Designing a minibinder against an Acidobacteriota hydrogenase maturation protease

Target, the hydrogenase maturation protease of an Acidobacteriota bacterium: MDSRSPLLILGLGNLLCSDDGVGVVATQMIAETRNVPEGVQVLDGGTLGLALLPYLEDAAQAILVDAIETDAPPGTLVRLEGNEVGPAVASHLSVHQVGVADLIEAARWRDRIPPTLVLLGIVPATTELRVDLSPAVQAALPALLDSICGEAARLGFPLPPKSRHELSHDAVGSRQ

Starting binder, 68 residues: SRLSRKELEKLLTEAVQIVGFELGDYKRDREFAERAVEIFNKYPDDEEKLNKYARELLKEVEEYLESN

In silico complex, binder last:
Amino acid sequence: MDSRSPLLILGLGNLLCSDDGVGVVATQMIAETRNVPEGVQVLDGGTLGLALLPYLEDAAQAILVDAIETDAPPGTLVRLEGNEVGPAVASHLSVHQVGVADLIEAARWRDRIPPTLVLLGIVPATTELRVDLSPAVQAALPALLDSICGEAARLGFPLPPKSRHELSHDAVGSRQ
Amino acid sequence: SRLSRKELEKLLTEAVQIVGFELGDYKRDREFAERAVEIFNKYPDDEEKLNKYARELLKEVEEYLESN
Repeated sequence: MDSRSPLLILGLGNLLCSDDGVGVVATQMIAETRNVPEGVQVLDGGTLGLALLPYLEDAAQAILVDAIETDAPPGTLVRLEGNEVGPAVASHLSVHQVGVADLIEAARWRDRIPPTLVLLGIVPATTELRVDLSPAVQAALPALLDSICGEAARLGFPLPPKSRHELSHDAVGSRQ
Repeated sequence: SRLSRKELEKLLTEAVQIVGFELGDYKRDREFAERAVEIFNKYPDDEEKLNKYARELLKEVEEYLESN
């Protein structure tokens, strides 16, 4: 229908570049393993950059998921909210320059920032060209997933796990 | 007609990401990503072979997107 969403969960990063893809990996796992209620959009945004702007601008609430370079050890979870997300994160983002900072700045210029905005991130160990996550980020991934689901629930949209039946049915029904 | 490694990485990364974004086909998305990574790691300095194999994969991903 339209792209407006009471809650947007947006995964960012490069799936081909190890830990830089963690936002995408987490978002894909949420979509694959959780029941996503009406009103929630779970979107694998990758490195599509400003093409994602309409989705962010039309969201009442947004959870952004991304790798965030900081001085903290790899695998450290980071939570930023509101006006902290743009300026503070921009000084530390280095892997994909058309990332969270550019997206937020564009929305801010247009006066279309979601009233509720949260960034849930993880400090990368490596962004080398490979698909697998580093051991440190892989070990922290369950905590990142819990953080995303907890935030969504806090914002009014619990994401209950799919049952064993729902998981196997989805796999069969999507085959081409 | 010959593209640099950087241009090929960009094009192929974008095409693969659309598999996840537009189709939600995460299993195929990860399979294409793995194949892309293999090509770029196998031929790090050979732009001729990169243009051969990465463009073949790019075409395959684009055809998959068109048929789905």

The target site combined a hydrophobic patch (Leu43, Leu48, Leu52, Tyr55), a helical face (Gln28, Ala31, Glu32) beside Asp44, and loops bearing Leu15, Leu16, Thr47 and Leu129 to Asp132. From the binder's first helix, Phe21 lay on the patch and Gln17 hydrogen-bonded to Thr47. From its second, Tyr26 and Asp29 met the helical face, while Ala33, Glu34, Val37, Phe40 and Asn41 lined the loops. All structures and binding effects here were computed, and however plausible, they remain predictions.

Each round mutated the baseline, the best binder up to that point.

Round 1. I18M/A33T gave a far poorer predicted binder, with no reliable pose. Binder Ile18 had made no lasting contact, whereas Ala33 had sat against target Leu15 and Leu16. A branched threonine may have been too bulky there, though the two mutations were not separated.

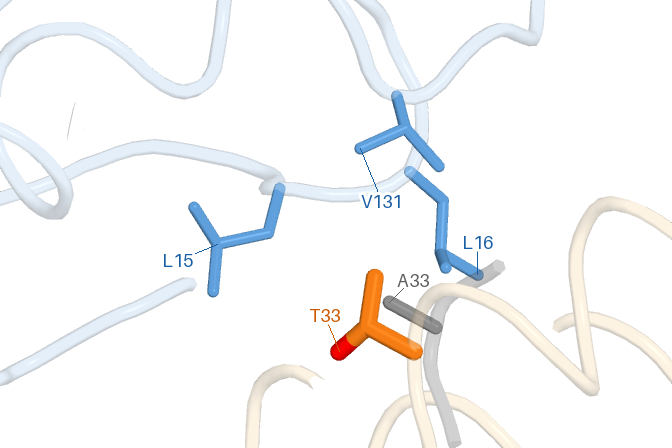
A33T near target Leu15, Leu16 and Val131, with the old side chain gray, the new one orange and target residues blue. Here and below, any dashes link polar atoms that lie close in one sampled model; the text follows the consensus of the predictions, so the two can differ.

Round 2. I18L/F21M/Y26F/R30L was a poorer predicted binder. Leu18 reached target Leu48, Met21 kept the hydrophobic patch, and Leu30 only grazed Val131. Phe26, lacking tyrosine's hydroxyl, held target Gln28 but lost Ala31 and Glu32, and binder Asp29 lost its hydrogen bond to Gln28. A looser hold on the helical face may have contributed.

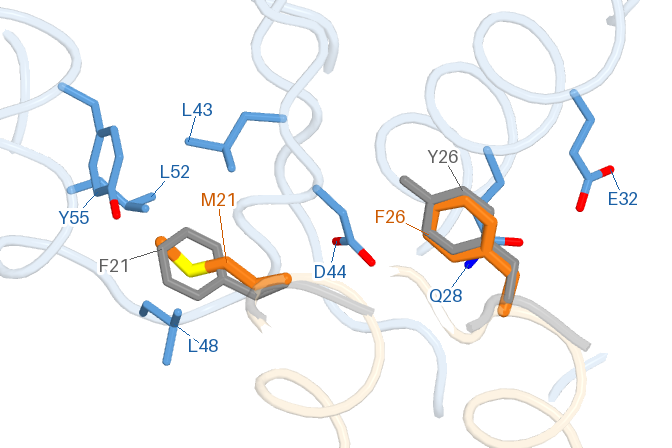
F21M and Y26F with target Gln28, Glu32, Leu43, Leu48, Leu52 and Tyr55.

Round 3. N41Q/K49L left predicted binding about the same. The longer Gln41 preserved the hydrogen bond to the target's Leu129 backbone, suggesting some latitude in length. Position 49, in the binder's third helix, had no steady contact as lysine or leucine.

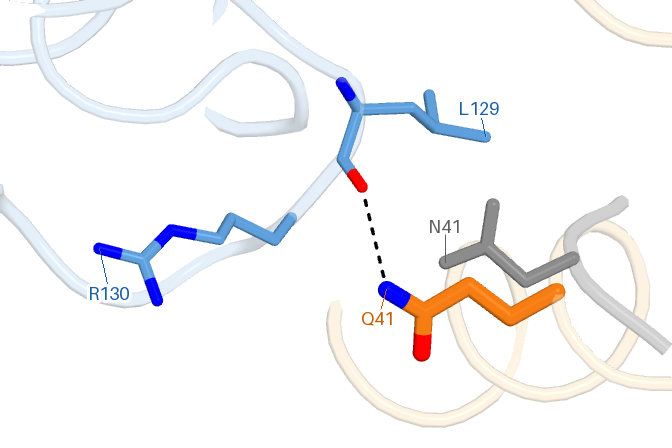
N41Q beside target Leu129 and Arg130.

Round 4. With T13S/Q17A/D29T/N41K, predicted binding was again essentially unchanged. Ala17 touched target Leu48 but gave up glutamine's hydrogen bonds to Thr47, while Ser13 formed one to that residue. Thr29 lost the bond to target Gln28 but removed a negative charge near Asp44. Lys41 kept the Leu129 backbone bond and also packed against that leucine. Gains and losses may have cancelled.

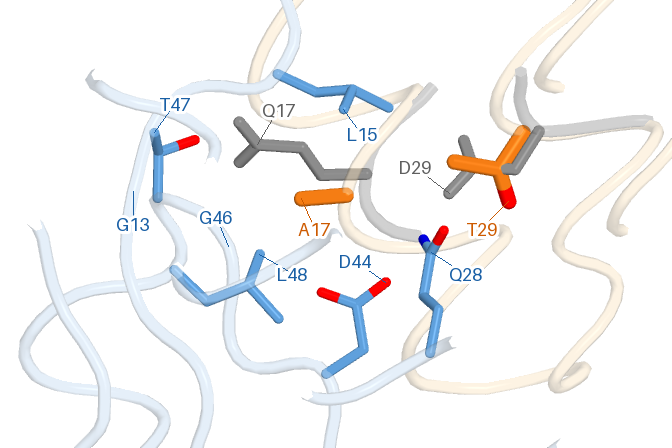
Q17A and D29T with target Leu15, Gln28, Asp44, Thr47 and Leu48.

Round 5. T13A/D29P made a much poorer predicted binder. Ala13 settled against target Leu16, but Pro29 had no stable contact, and the hydrogen bonds from binder Gln17 to Thr47 and from Asn41 to Leu129 disappeared. Proline cannot donate a backbone hydrogen bond and may have distorted the second helix.

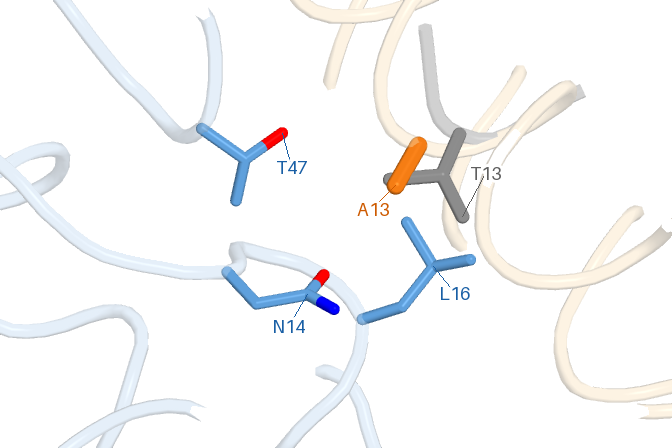
T13A among target Asn14, Leu16 and Thr47.

Round 6. T13V/G20D/R30K/E34R also produced a far poorer predicted binder. Several contacts looked useful: Val13 met target Asn14 and Leu16, Lys30 met Val131, and Arg34 formed a salt bridge with Asp132. Asp20 hydrogen-bonded to target Gln28, but pressed a carboxylate against Asp44, which glycine had only brushed. That repulsion was a plausible cost, and binder Tyr26 also lost Ala31.

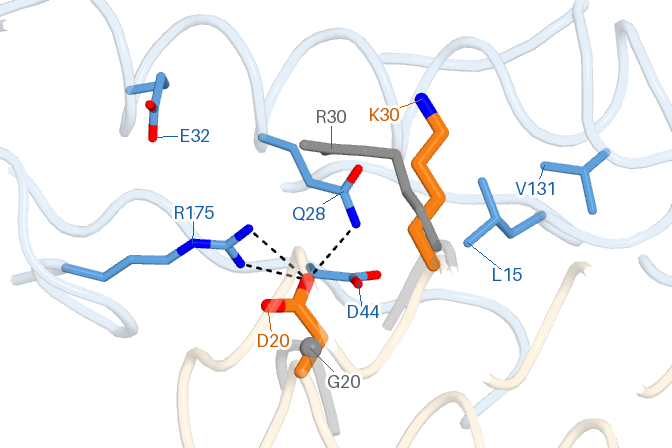
R30K and G20D with target Gln28, Asp44 and Val131.

Round 7. E9F/K10E/L11M/D29T was a better predicted binder and became the baseline. Glu9 had made no lasting contact, but Phe9 packed against target Leu16, Cys17 and Leu129, covering nonpolar surface suited to an aromatic ring. Glu10 and Met11, like their predecessors, stayed off the target. Thr29 again shed both the Gln28 bond and the charge near Asp44. Phe9 seemed the likeliest contributor, though it was not tested alone, and the gain came despite lost packing of binder Gln17 on Thr47 and Phe40 on Leu129.

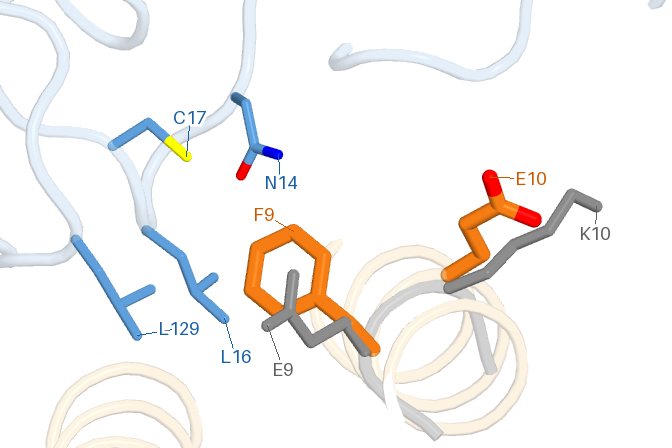
E9F and K10E with target Asn14, Leu16, Cys17 and Leu129.

Round 8. T13S/N41K yielded a better predicted binder, and both mutations were carried forward. Their own contacts explained little: Ser13 lay on target Leu16 as threonine had, and Lys41 held Leu129 as asparagine had. Elsewhere, binder Phe9 gained Asn14, Ile18 gained Leu48, and Gln17 shifted from Gly46 to Leu15, while Ala33 lost Leu15. The smaller serine may have let the first helix settle differently. The same pair had brought no net gain in round 4, among different companions.

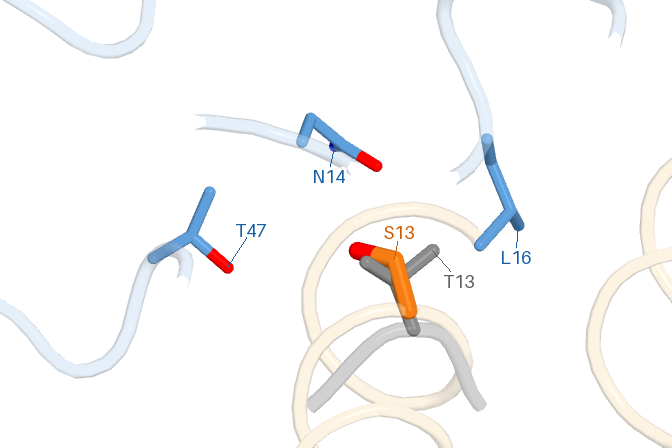
T13S with target Asn14, Leu16 and Thr47.

Round 9. S13D/E14M/Q17E/A33T was a far poorer predicted binder and could not be placed with confidence. In the baseline, Ser13 and Ala33 touched target Leu16, Glu14 touched Leu48, and Gln17 bonded to Thr47 and the Leu15 backbone. Carboxylates at 13 and 17 would be costly to bury, and glutamate lacks glutamine's hydrogen-bond donor. As in round 1, Thr33 accompanied the loss of a pose, though again not alone.

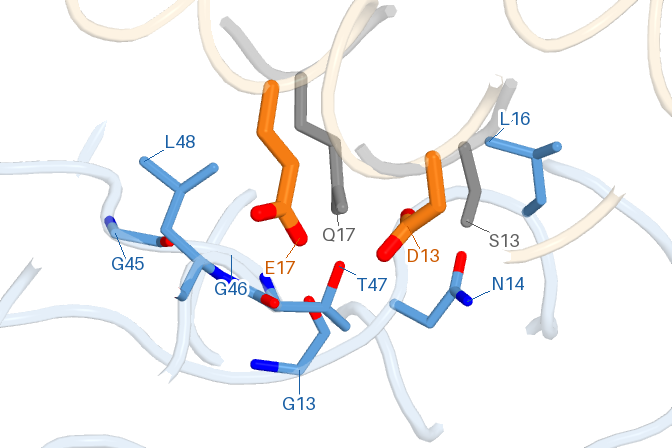
Q17E and S13D laid onto the baseline's pose, near target Asn14, Leu16, Thr47 and Leu48.

Round 10. R2F/I18E/G20S/R35Q resulted in a poorer predicted binder. Positions 2 and 35 remained away from the target. Glu18 still touched target Leu48, now bringing a charge near a hydrophobic side chain. Ser20 hydrogen-bonded to Asp44, but binder Phe21 lost Gly45. Together with round 6, this hinted that a side chain at position 20 crowded the site even when it made a hydrogen bond.

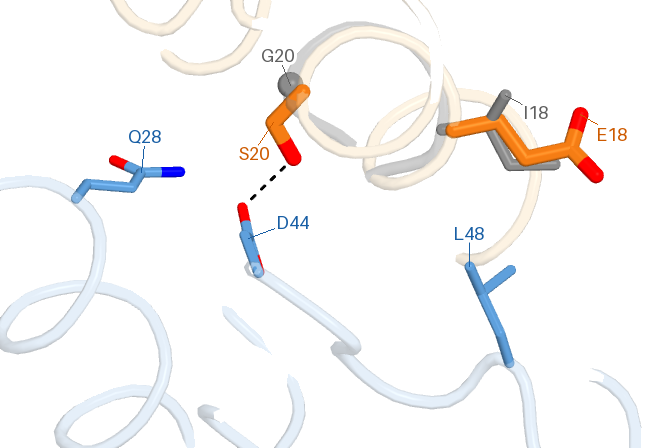
G20S and I18E with target Gln28, Asp44 and Leu48.

Round 11. I18G/E22R/R30K/R55K was neither a better nor a poorer predicted binder to any clear degree, so the baseline stayed. Gly18 gave up target Leu48, suggesting that this contact was dispensable. Lys30 reproduced arginine's packing on Val131 and salt bridge to Asp132, making it an unlikely culprit in round 6. Binder positions 22 and 55 had no steady contacts before or after.

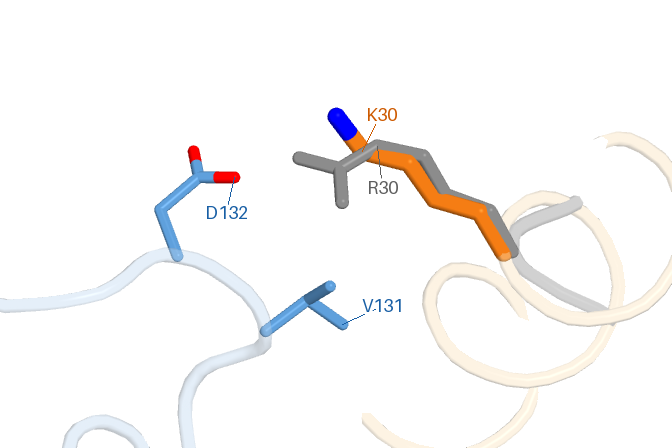
R30K beside target Val131 and Asp132.

Round 12. F9L/V16L/F21N/A33G gave a much poorer predicted binder. Asn21 hydrogen-bonded to target Gln28 and Asp44 but abandoned the hydrophobic patch, probably the main loss. Leu9 kept target Leu16 and Leu129 without reaching Asn14 or Cys17, and Gly33 only skimmed the loops. Binder Gln17 lost its bonds to Leu15 and Thr47. New hydrogen bonds from Ser13 and Tyr26, and closer packing by the binder's Leu16 on the target's Leu16, did not compensate.

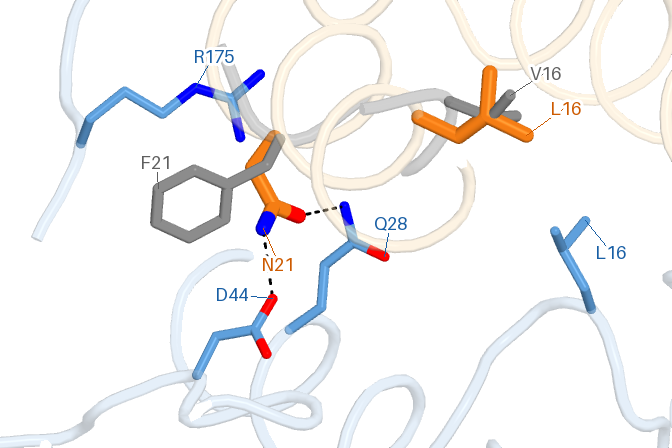
F21N and V16L with target Leu16, Gln28 and Asp44, the old binder laid onto the new pose.

Round 13. Y26D/F40Y made a far poorer predicted binder. Tyr40 grazed target Leu129 much as phenylalanine had, which pointed to position 26 as the likelier cause. Asp26 kept Gln28 but lost Ala31 and Glu32, and sat near the like-charged Asp44, although it formed a salt bridge with target Arg175. Binder Phe9 also lost Asn14, and Phe21 lost Gly45.

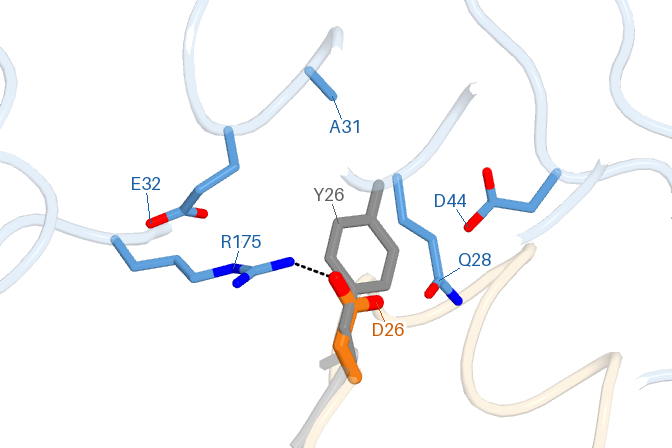
Y26D with target Gln28, Ala31, Glu32, Asp44 and Arg175.

Round 14. E14W/F21L/R30Y/E34Y was a much poorer predicted binder, with no dependable pose. The mutations removed Phe21's ring from the patch and Arg30's salt bridge to target Asp132, and put bulky aromatics at positions that had touched Leu48 and Val131. Any of these could have outweighed removing Glu34's charge near Asp132.

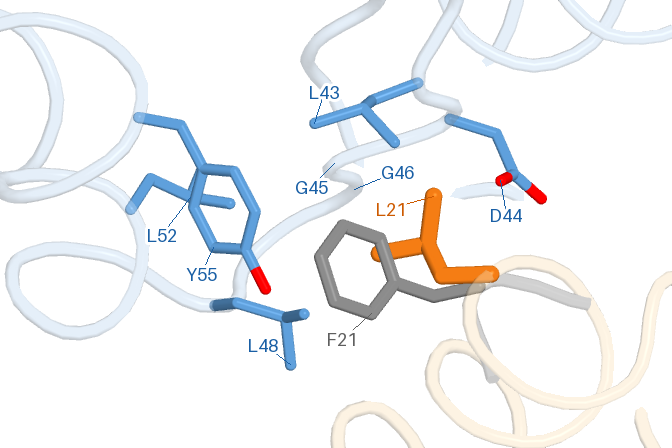
F21L laid onto the baseline's pose, among target Leu43, Leu48, Leu52 and Tyr55.

Round 15. E14V/A36V gave a poorer predicted binder. The shorter Val14 scarcely reached target Leu48, while Val36 pressed on Leu16, which alanine had only brushed. Binder Gln17 gained a bond to the Thr47 backbone, but Phe9 lost Asn14 and Cys17, and Ser13 lost Leu16. Extra bulk at 36 may have displaced these neighbors.

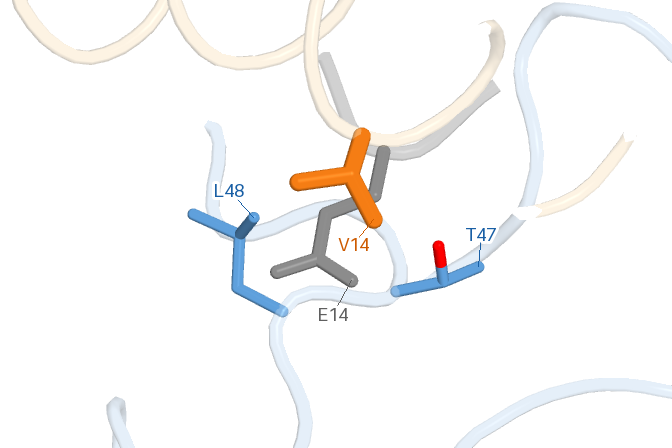
E14V beside target Thr47 and Leu48.

The best design overall came from round 8 and carried E9F/K10E/L11M/T13S/D29T/N41K. It was a better predicted binder than the start, with a confidently modelled interface.

Final binder: SRLSRKELFEMLSEAVQIVGFELGDYKRTREFAERAVEIFKKYPDDEEKLNKYARELLKEVEEYLESN

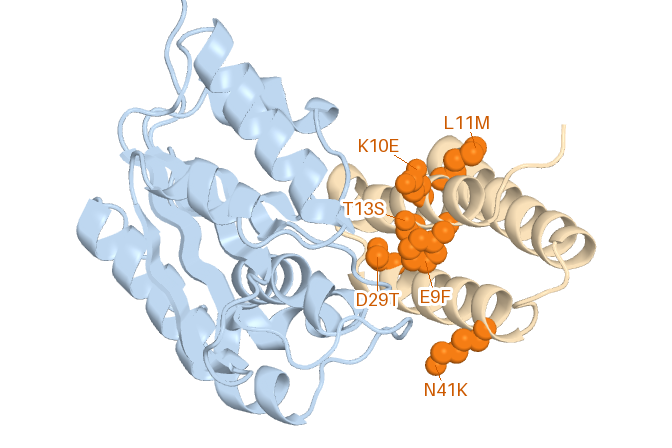
The final complex, with the target pale blue, the binder pale orange and side chains that differ from the start as orange spheres.

The predictions favored three aromatic anchors on the binder: Phe21 on the target's Leu43, Leu48, Leu52 and Tyr55; Phe9 on Leu16, Cys17 and Leu129; and Tyr26 across Gln28, Ala31 and Glu32. Around target Leu16 they favored small side chains, with Ser13, Ala33 and Ala36 alongside the unvaried Val37, and near Asp44 they favored Gly20 and an uncharged Thr29. Arginine or lysine at 30 suited target Asp132, and lysine at 41 supplied a donor to the Leu129 backbone. Gln17 bonded to Leu15 and Thr47, though alanine was tolerated alongside Ser13, and Glu14 reached Leu48.

The predictions disfavored acidic residues near target Asp44, proline at 29, threonine or glycine at 33, and trading aromatic packing for polar contacts. Because mutations were always made in groups, these preferences remained inferences.